The starting design is a 64-residue minibinder that rests two helices against its target, a DUF1572 family protein from a Gemmatimonadaceae bacterium.

Target sequence: MHVPDHSLILRDALRVVLLRDLRALDSQIAAYPDDESIWKTAPGISNSGGTLVLHLAGNLRHFFGTVLGGSAYARNREAEFSMRGLSRAELQQEVQATLVEIEAALERIEDAQLAAAYPLPIGDRRVRTAEFLVHLAVHLAYHLGQLDYHRRILTPHAGVVDTMSIRELPAHKDP

Starting binder sequence: MLFKELSEEEQQELLKKIWRASRKNKNGPNQKIFNKYVEKLFSGDISVEDVLEEIERLKSSSDK

In silico complex, binder last:
Amino acid sequence: MHVPDHSLILRDALRVVLLRDLRALDSQIAAYPDDESIWKTAPGISNSGGTLVLHLAGNLRHFFGTVLGGSAYARNREAEFSMRGLSRAELQQEVQATLVEIEAALERIEDAQLAAAYPLPIGDRRVRTAEFLVHLAVHLAYHLGQLDYHRRILTPHAGVVDTMSIRELPAHKDP
Amino acid sequence: MLFKELSEEEQQELLKKIWRASRKNKNGPNQKIFNKYVEKLFSGDISVEDVLEEIERLKSSSDK
């Protein structure tokens, strides 16, 4: 009986969760009633749904896609929070690019990289790559939840979008 | 004219124009074109007119 490789298990879990939640993000964008409502703000809601989408795409494409996956993406964080008025289709293009780049990065990440320090300082700290990748998955889920409430509060008759579905986790069978 | 001299609406239209140009007709385009022009606009190192001219040049190259 083989002891499971912890790096393989982590990589597979990250892949499942990140891809599931990026697909949910795409579905959330599509569930807005028009291209204008995703950009609404209100007292207490300073980041619109559109801003959250651009931020999530920029964050993941930079920290996952470029730093670990070697993609050519070059992040402009200021633009993530200053641009407005892109269509839902254009926002979905950013999500699709993110999905492709995450899959490519996960294919390239080596076991030794997961145990080692992340290549860039995070703030004033050096953090382990594995822990930072878990943070990125949590960060996606956190803003996905904010976006779901933005849509449901600020748009009339908003439908339910199934997010974070347990049914999309693969069934496990004991060896 | 400098980017900061534009109204907020004009700034948004220019940023969207740059964004759309950087993604048109290219294999998952490199965001470096977008980032380069936006950084220079924010810092004042390029004029609005020069960026608009470059966007038109990129469109002409892409339409072939």

The binder's first helix supplies most of the interface. Its Gln12 hydrogen-bonds to the backbone of a target loop, while Leu15, Lys16 and Trp19 cover the stretch from target Met83 to Leu86. Binder Glu8, Arg20 and Arg23 form salt bridges with target Arg84, Glu90 and Glu94, respectively. On the second helix, Lys32 and Asn35 meet target Ala74, and Phe42 leans on target Glu78. All structures and binding effects here are computed, and none has been checked by experiment.

Q: Should Trp19His go into the affinity-maturation round?

A: No; it is predicted to undermine binding relative to the starting design. The tryptophan on the first helix spreads across target Met83, Leu86, Glu90 and Glu94. Histidine is smaller and more polar, so it probably covers the methionine and leucine less well, although the variant has no reliable modelled position to confirm this.

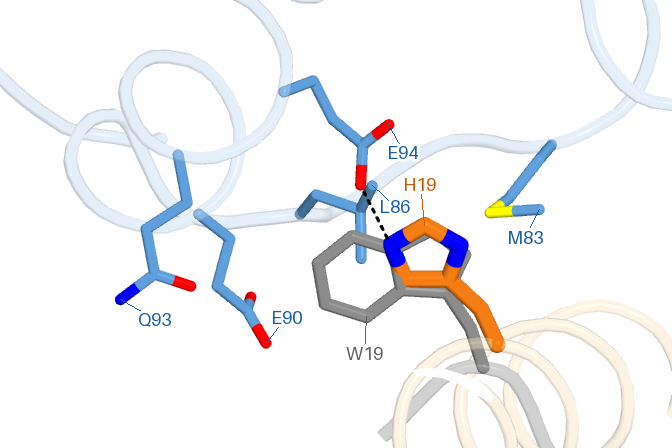
Trp19His is shown with the old side chain in gray, the new one in orange, and target Met83, Leu86, Glu90 and Glu94 in blue. These views use one predicted model apiece and draw its polar contacts as dashes; the text follows the consensus of the predictions, so the two can differ.

Q: Were the binder to carry Gln12His and Phe42Ile, how would it fare against the target?

A: Likely worse than the starting design. Binder Gln12 hydrogen-bonds to the backbone of target Ser82 and Arg84, and Phe42 lies against target Glu78. Histidine may not reproduce the amide's geometry, and isoleucine lacks the flat ring. The variant's placement is uncertain, and the loss could come from either mutation.

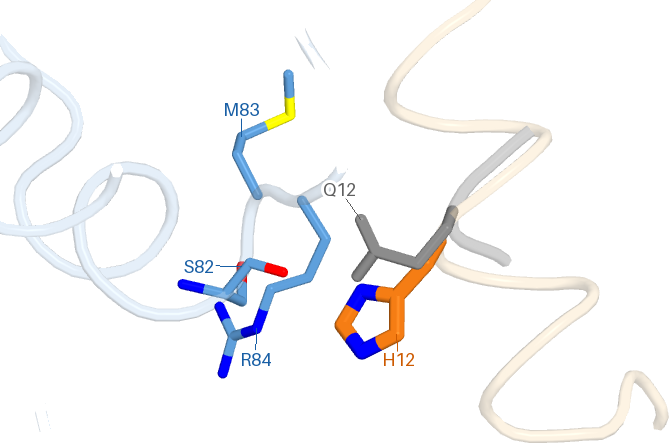
Gln12His is shown beside target Ser82, Met83 and Arg84.

Q: Judge the variant with Trp19Asp and Arg20Pro: does binding drop?

A: Yes, predicted binding drops sharply, and no dependable bound arrangement emerges. Aspartate puts a charge where the tryptophan covers target Met83 and Leu86. Proline cannot replace the arginine's salt bridge to target Glu90, and it tends to disrupt helices. Either could be costly.

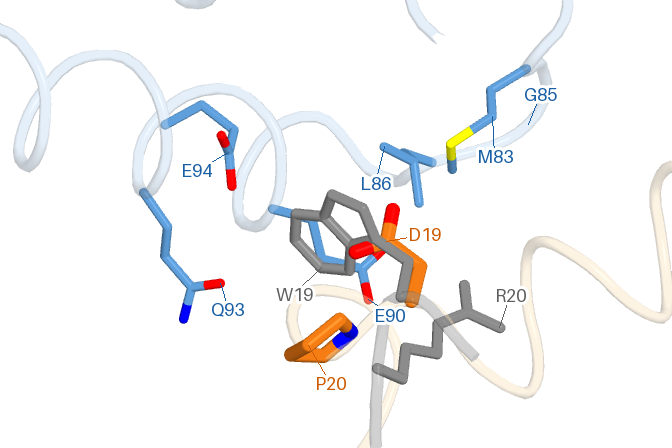
Trp19Asp and Arg20Pro are overlaid on the earlier design's pose, near target Met83, Leu86, Glu90 and Glu94.

Q: Briefly: what does Arg20Lys with Arg23His do to binding?

A: The pair is predicted to impair it. These first-helix arginines pair with target Glu90 and Glu94, though binder Arg23 also sits near the like charge of target Arg61. A mostly neutral histidine could ease that repulsion while giving up the salt bridge. The new contacts cannot be assigned with confidence.

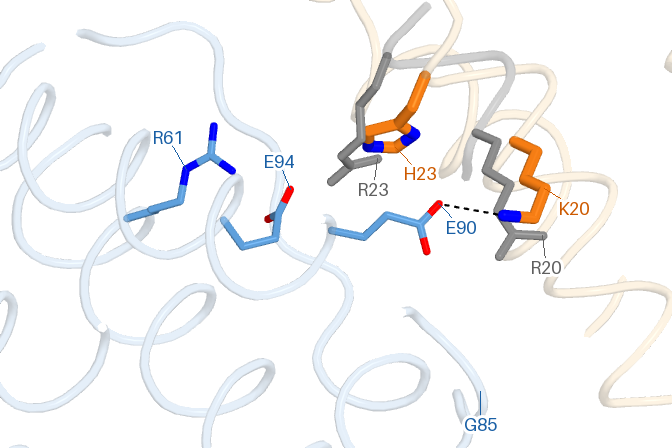
Arg20Lys and Arg23His are shown with target Arg61, Glu90 and Glu94.

Q: True or false: with Arg20Lys alone, the binder holds the target less tightly than the best design so far does?

A: True, it is predicted to bind less tightly, so the starting design stays. Lysine keeps the positive charge, yet the variant finds no convincing fit. This suggests that the salt bridge to target Glu90 also depends on arginine's reach or its broad, hydrogen-bonding guanidinium group.

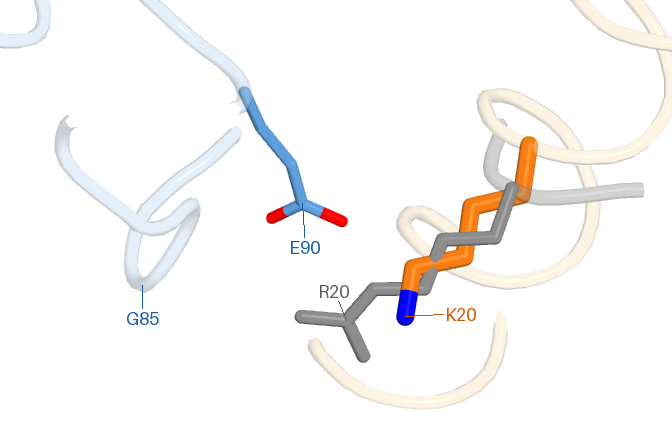
Arg20Lys is shown beside target Gly85 and Glu90.

Q: Can I order Gln31Ile without worrying about losing binding?

A: Yes, binding is expected to improve, and the mutation is carried forward. The glutamine on the second helix only grazes target Tyr73 and Ala74, whereas isoleucine settles against Tyr73. A branched hydrocarbon side chain is plausibly a better partner for the tyrosine than a flexible, polar amide.

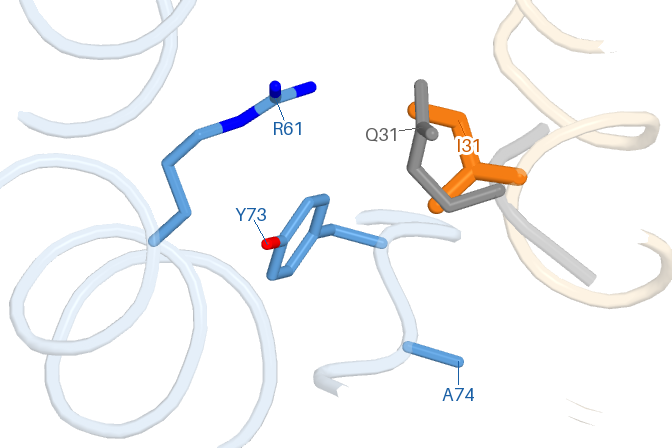
Gln31Ile is shown with target Arg61, Tyr73 and Ala74.

Q: Should Gln12Arg be included in affinity maturation?

A: No; it is predicted to bind far worse than the best design so far, with no trustworthy placement on the target. The glutamine nestles against target Met83 and Arg84 while bonding to the loop's backbone. Arginine is longer and its side chain cannot accept a hydrogen bond, which probably spoils that close fit.

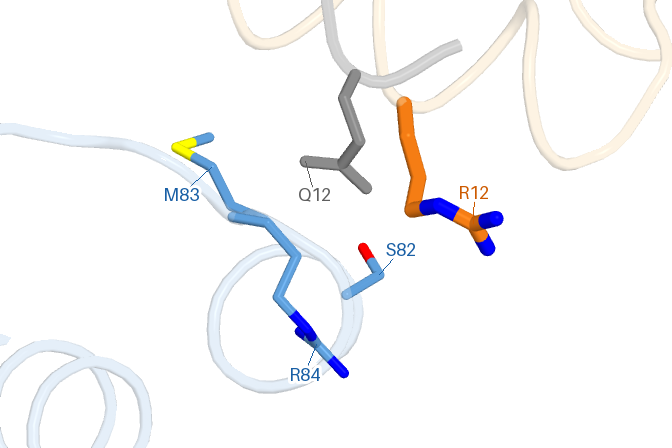
Gln12Arg is shown beside target Ser82, Met83 and Arg84.

Q: Were the binder to carry Gln12Trp and Trp19Asn, how would it compare with the best design so far?

A: Likely far worse. A bulky ring replaces the amide that bonds to the backbone of target Ser82 and Arg84, and a small polar group replaces the cover over target Met83 and Leu86. Both look ill-suited to their sites, but the binder's position is unresolved and their effects cannot be separated.

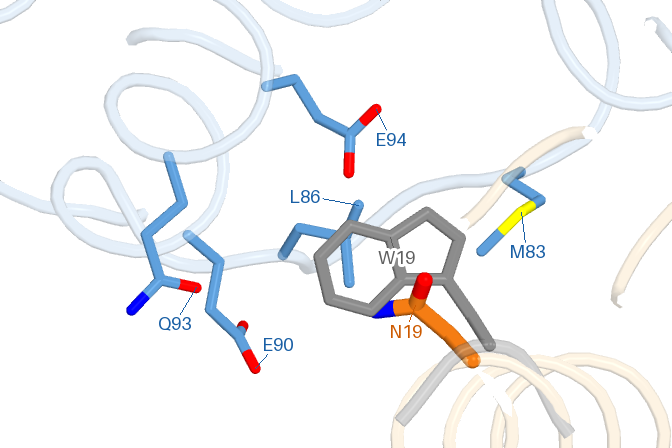
Trp19Asn is overlaid on the earlier design's pose, near target Met83, Leu86, Glu90 and Glu94.

Q: Judge the variant with Glu8Gln and Asn35Thr: does binding drop?

A: Yes, computed binding drops. Binder Glu8 forms a salt bridge with target Arg84, while the neutral glutamine makes no lasting contact. On the second helix, threonine retains the hydrogen bond that Asn35 now makes to the backbone of target Ala74, and it also touches target Asn76. The lost salt bridge is a plausible cause, though neither mutation is tested alone.

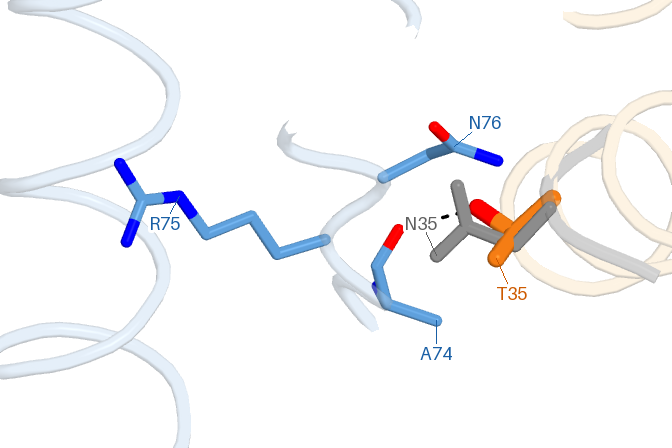
Asn35Thr is shown with target Ala74, Arg75 and Asn76.

Q: Briefly: Arg20Glu plus Phe42Ile, and binding?

A: Severely impaired, by prediction, and the complex cannot be modelled reliably. Glutamate would face target Glu90 with a like charge, turning attraction into repulsion. Isoleucine meanwhile removes the ring that rests on target Glu78, so both helices may lose support.

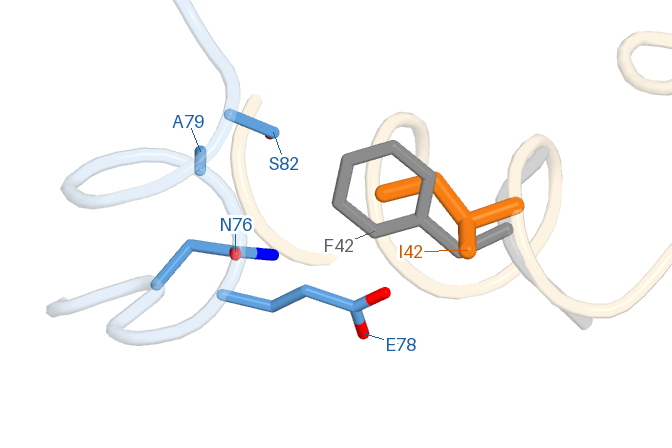
Phe42Ile is overlaid on the earlier design's pose, near target Asn76, Glu78, Ala79 and Ser82.

Q: True or false: the variant with Trp19Phe and Glu39Thr binds less tightly than the best design so far does?

A: False; it is predicted to bind more tightly, and both mutations join Gln31Ile. Phenylalanine gives up the tryptophan's contact with target Glu90 but still covers Met83, Leu86 and Glu94, so a smaller nonpolar ring appears sufficient.

On the second helix, Glu39 hardly reaches target Asn76, whereas threonine hydrogen-bonds to it. Nearby, binder Phe34 gains contact with Asn76, binder Asn35 gains a hydrogen bond to it, and binder Ile31 reaches target Ala72. This helix seems to sit more snugly, but the credit belongs to the two mutations together.

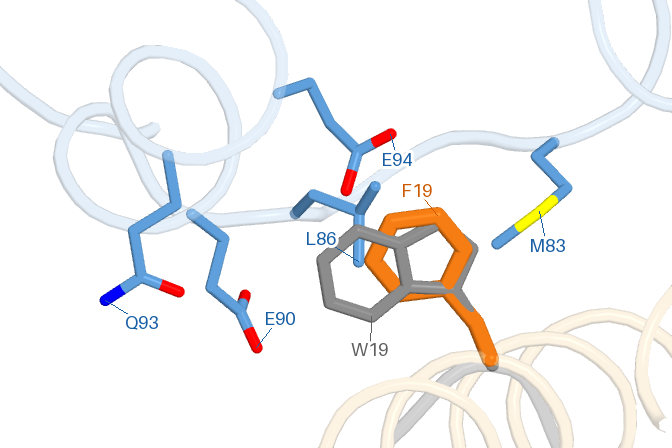
Trp19Phe is shown with target Met83, Leu86, Glu90 and Glu94.

Q: Can I order Arg20Glu with Asn35Gln without worrying about losing binding?

A: No, binding is expected to fall steeply, and where the variant would sit is unclear. The charge reversal again removes the partner of target Glu90. Binder Asn35 fits along target Ala74, Arg75 and Asn76, and glutamine's extra length might displace its hydrogen bond to Asn76, though that effect is not isolated.

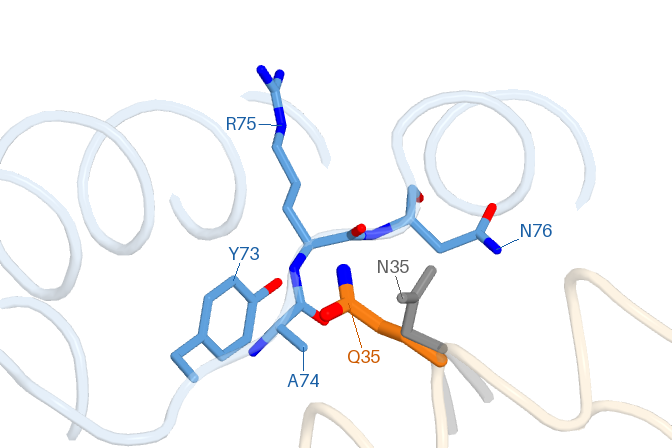
Asn35Gln is overlaid on the earlier design's pose, near target Tyr73, Ala74, Arg75 and Asn76.

Q: Should Phe19Val and Arg20Glu go into the affinity-maturation round together?

A: No; they are predicted to undermine binding badly, leaving no credible docked structure. Valine is probably too short to span target Met83, Leu86 and Glu94 as the ring does. Every variant with glutamate opposite target Glu90 fares far worse, which is consistent with repulsion, although each carries a second mutation.

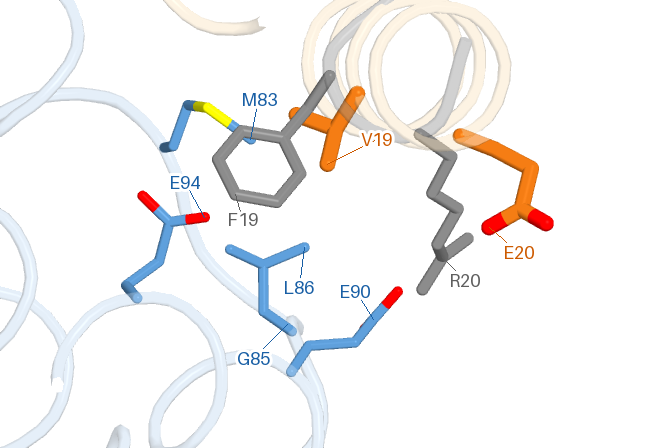
Phe19Val and Arg20Glu are overlaid on the earlier design's pose, near target Met83, Leu86, Glu90 and Glu94.

Q: Were the binder to carry Phe42Leu, how would it fare relative to the best design so far?

A: Likely much worse. The second-helix phenylalanine lies across target Glu78 and Ala79, while leucine reaches only Glu78. Binder Ile31 and Lys32 also lose target Ala72, and binder Phe34 loses target Asn76. New backbone-mediated hydrogen bonds between binder Asn35 and target Ala74 and Asn76 apparently do not compensate. The ring seems to help seat the whole helix in a way that hydrophobicity alone cannot.

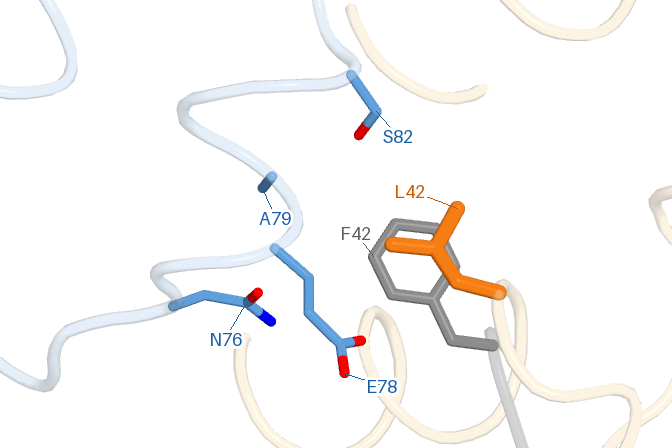
Phe42Leu is shown with target Asn76, Glu78, Ala79 and Ser82.

Q: Judge the Leu15Asn variant: does binding drop?

A: Yes, modelled binding drops a long way. The first-helix leucine makes a nonpolar contact with target Met83. Asparagine still touches Met83 and adds a hydrogen bond to the backbone of target Arg84, but the binder shifts. Its Gln12 loses Met83 and the backbone bonds to target Ser82 and Arg84, and its Lys26 approaches the like charge of target Arg61. The new hydrogen bond appears to come at the expense of a better arrangement.

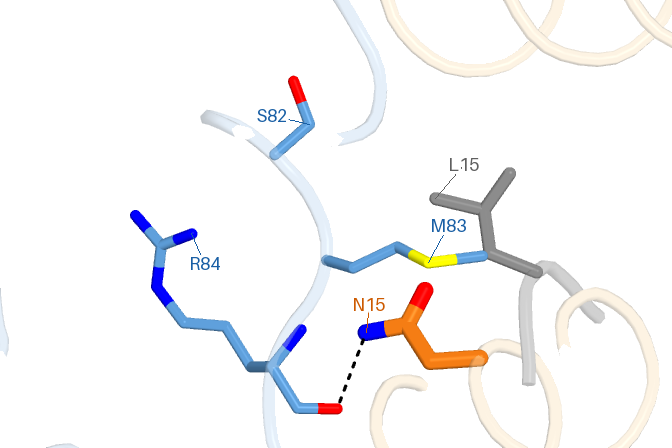
Leu15Asn is shown beside target Ser82, Met83 and Arg84.

Q: Briefly: Asn35Asp and binding?

A: It is predicted to improve binding, and it is carried forward. Like the asparagine, aspartate lies along target Ala74, Arg75 and Asn76 and hydrogen-bonds to Asn76, so the contacts do not explain the gain. A negative charge of nearly the same shape may be attracted to Arg75 or may strengthen the hydrogen bond.

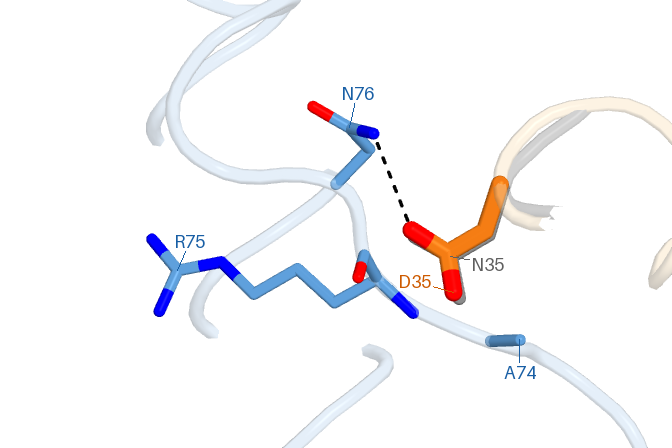
Asn35Asp is shown with target Ala74, Arg75 and Asn76.

Q: True or false: the Pro29Ala variant binds less tightly than the best design so far does?

A: False; predicted binding is roughly equal, and the proline stays. This position lies in a binder loop, where neither side chain keeps contact with the target. That probably explains why the exchange matters so little.

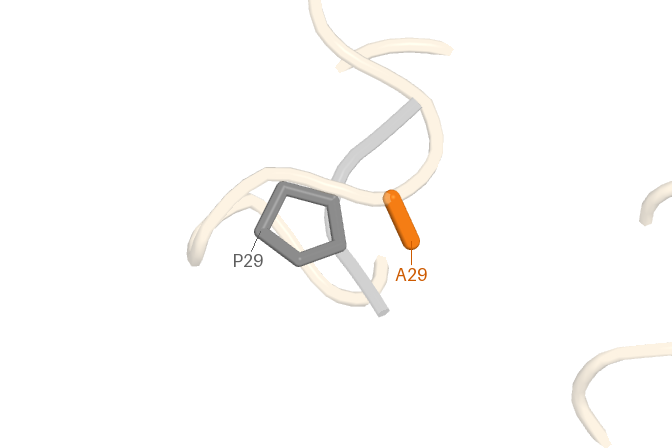
Pro29Ala is shown, with no target residue near enough to draw.

Q: Can I order Thr39Asp without worrying about losing binding?

A: No, a large drop is predicted. Aspartate preserves the threonine's hydrogen bond to target Asn76, but binder Asp35 loses contact with target Arg75. That modest change hardly accounts for so large an effect. One possibility is that another negative charge, a helical turn from Asp35 and near the same target residue, creates unfavorable repulsion.

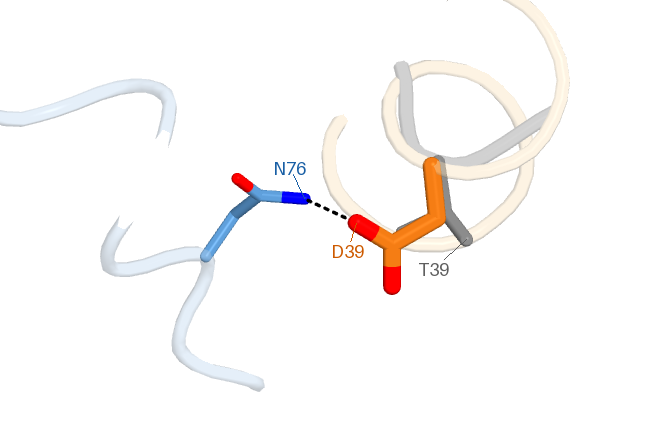
Thr39Asp is shown beside target Asn76.

Q: Should Tyr37Ile and Lys64Gln go into the affinity-maturation round together?

A: No; they are predicted to weaken binding greatly and are not kept. Binder Tyr37 lies in the second helix and Lys64 ends the chain, and neither position holds on to the target before or after. Even so, binder Ile31 loses target Ala72 and binder Phe34 loses target Asn76, while binder Lys32 picks up target Ala74. An indirect change in how the helix is supported is plausible, but direct contacts give no explanation, and neither mutation can be singled out.

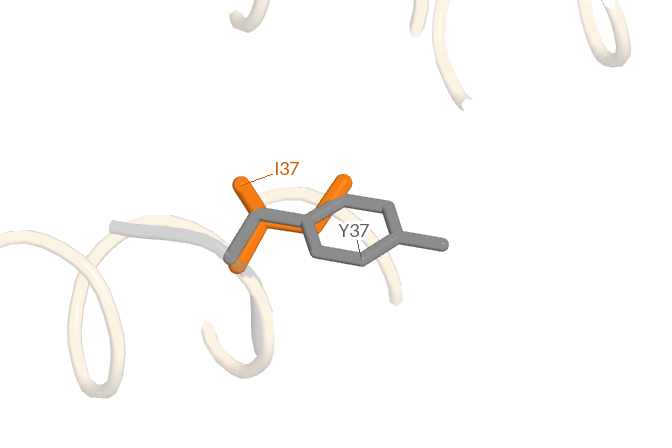
Tyr37Ile is shown, with no target residue near enough to draw.

Q: Which design comes out best overall?

A: The binder carrying Trp19Phe, Gln31Ile, Asn35Asp and Glu39Thr, which is predicted to bind far better than the starting design. Its confidently modelled interface preserves nearly all the contacts of the first helix and engages the second more fully.

Final binder sequence: MLFKELSEEEQQELLKKIFRASRKNKNGPNIKIFDKYVTKLFSGDISVEDVLEEIERLKSSSDK

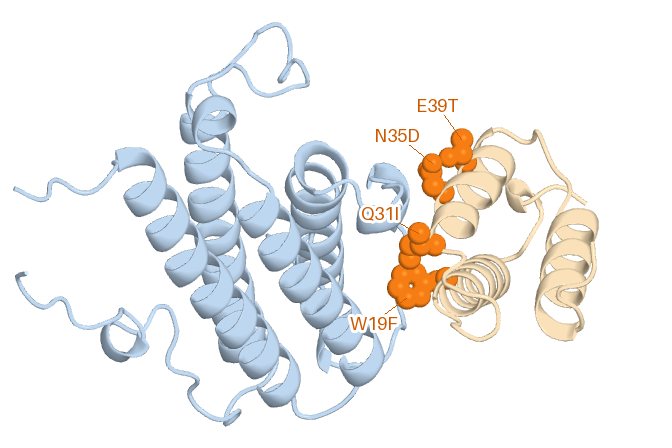
The final complex is shown with the target in pale blue, the binder in pale orange, and the side chains that differ from the start as orange spheres.

Q: What does this target want from a binder?

A: On the binder's first helix, the predictions favor glutamine at position 12 to bond with the backbone of target Ser82 and Arg84, leucine at 15 against target Met83, and a nonpolar aromatic ring at 19 over target Met83 and Leu86. They favor complementary charges around this patch, with binder Glu8, Arg20 and Arg23 facing target Arg84, Glu90 and Glu94. Of these, Arg20 has the clearest support, since even lysine falls short.

On the second helix, they favor a hydrophobic isoleucine at 31 against target Ala72 and Tyr73, aspartate at 35 along target Ala74 to Asn76, a neutral hydrogen-bonding threonine at 39 beside Asn76, and phenylalanine at 42 across target Glu78 and Ala79. Binder Phe34 also meets target Asn76, Ala79 and Met83, though no variant tests it.

The predictions argue against arginine at binder position 12, polar replacements at 15 or 19, aspartate at 39 and loss of the ring at 42. With less certainty, because the mutations come in pairs, they also disfavor an acid or proline at 20 and removal of the charge at 8. Positions away from the interface call for care too, since changing them can disturb modelled contacts elsewhere.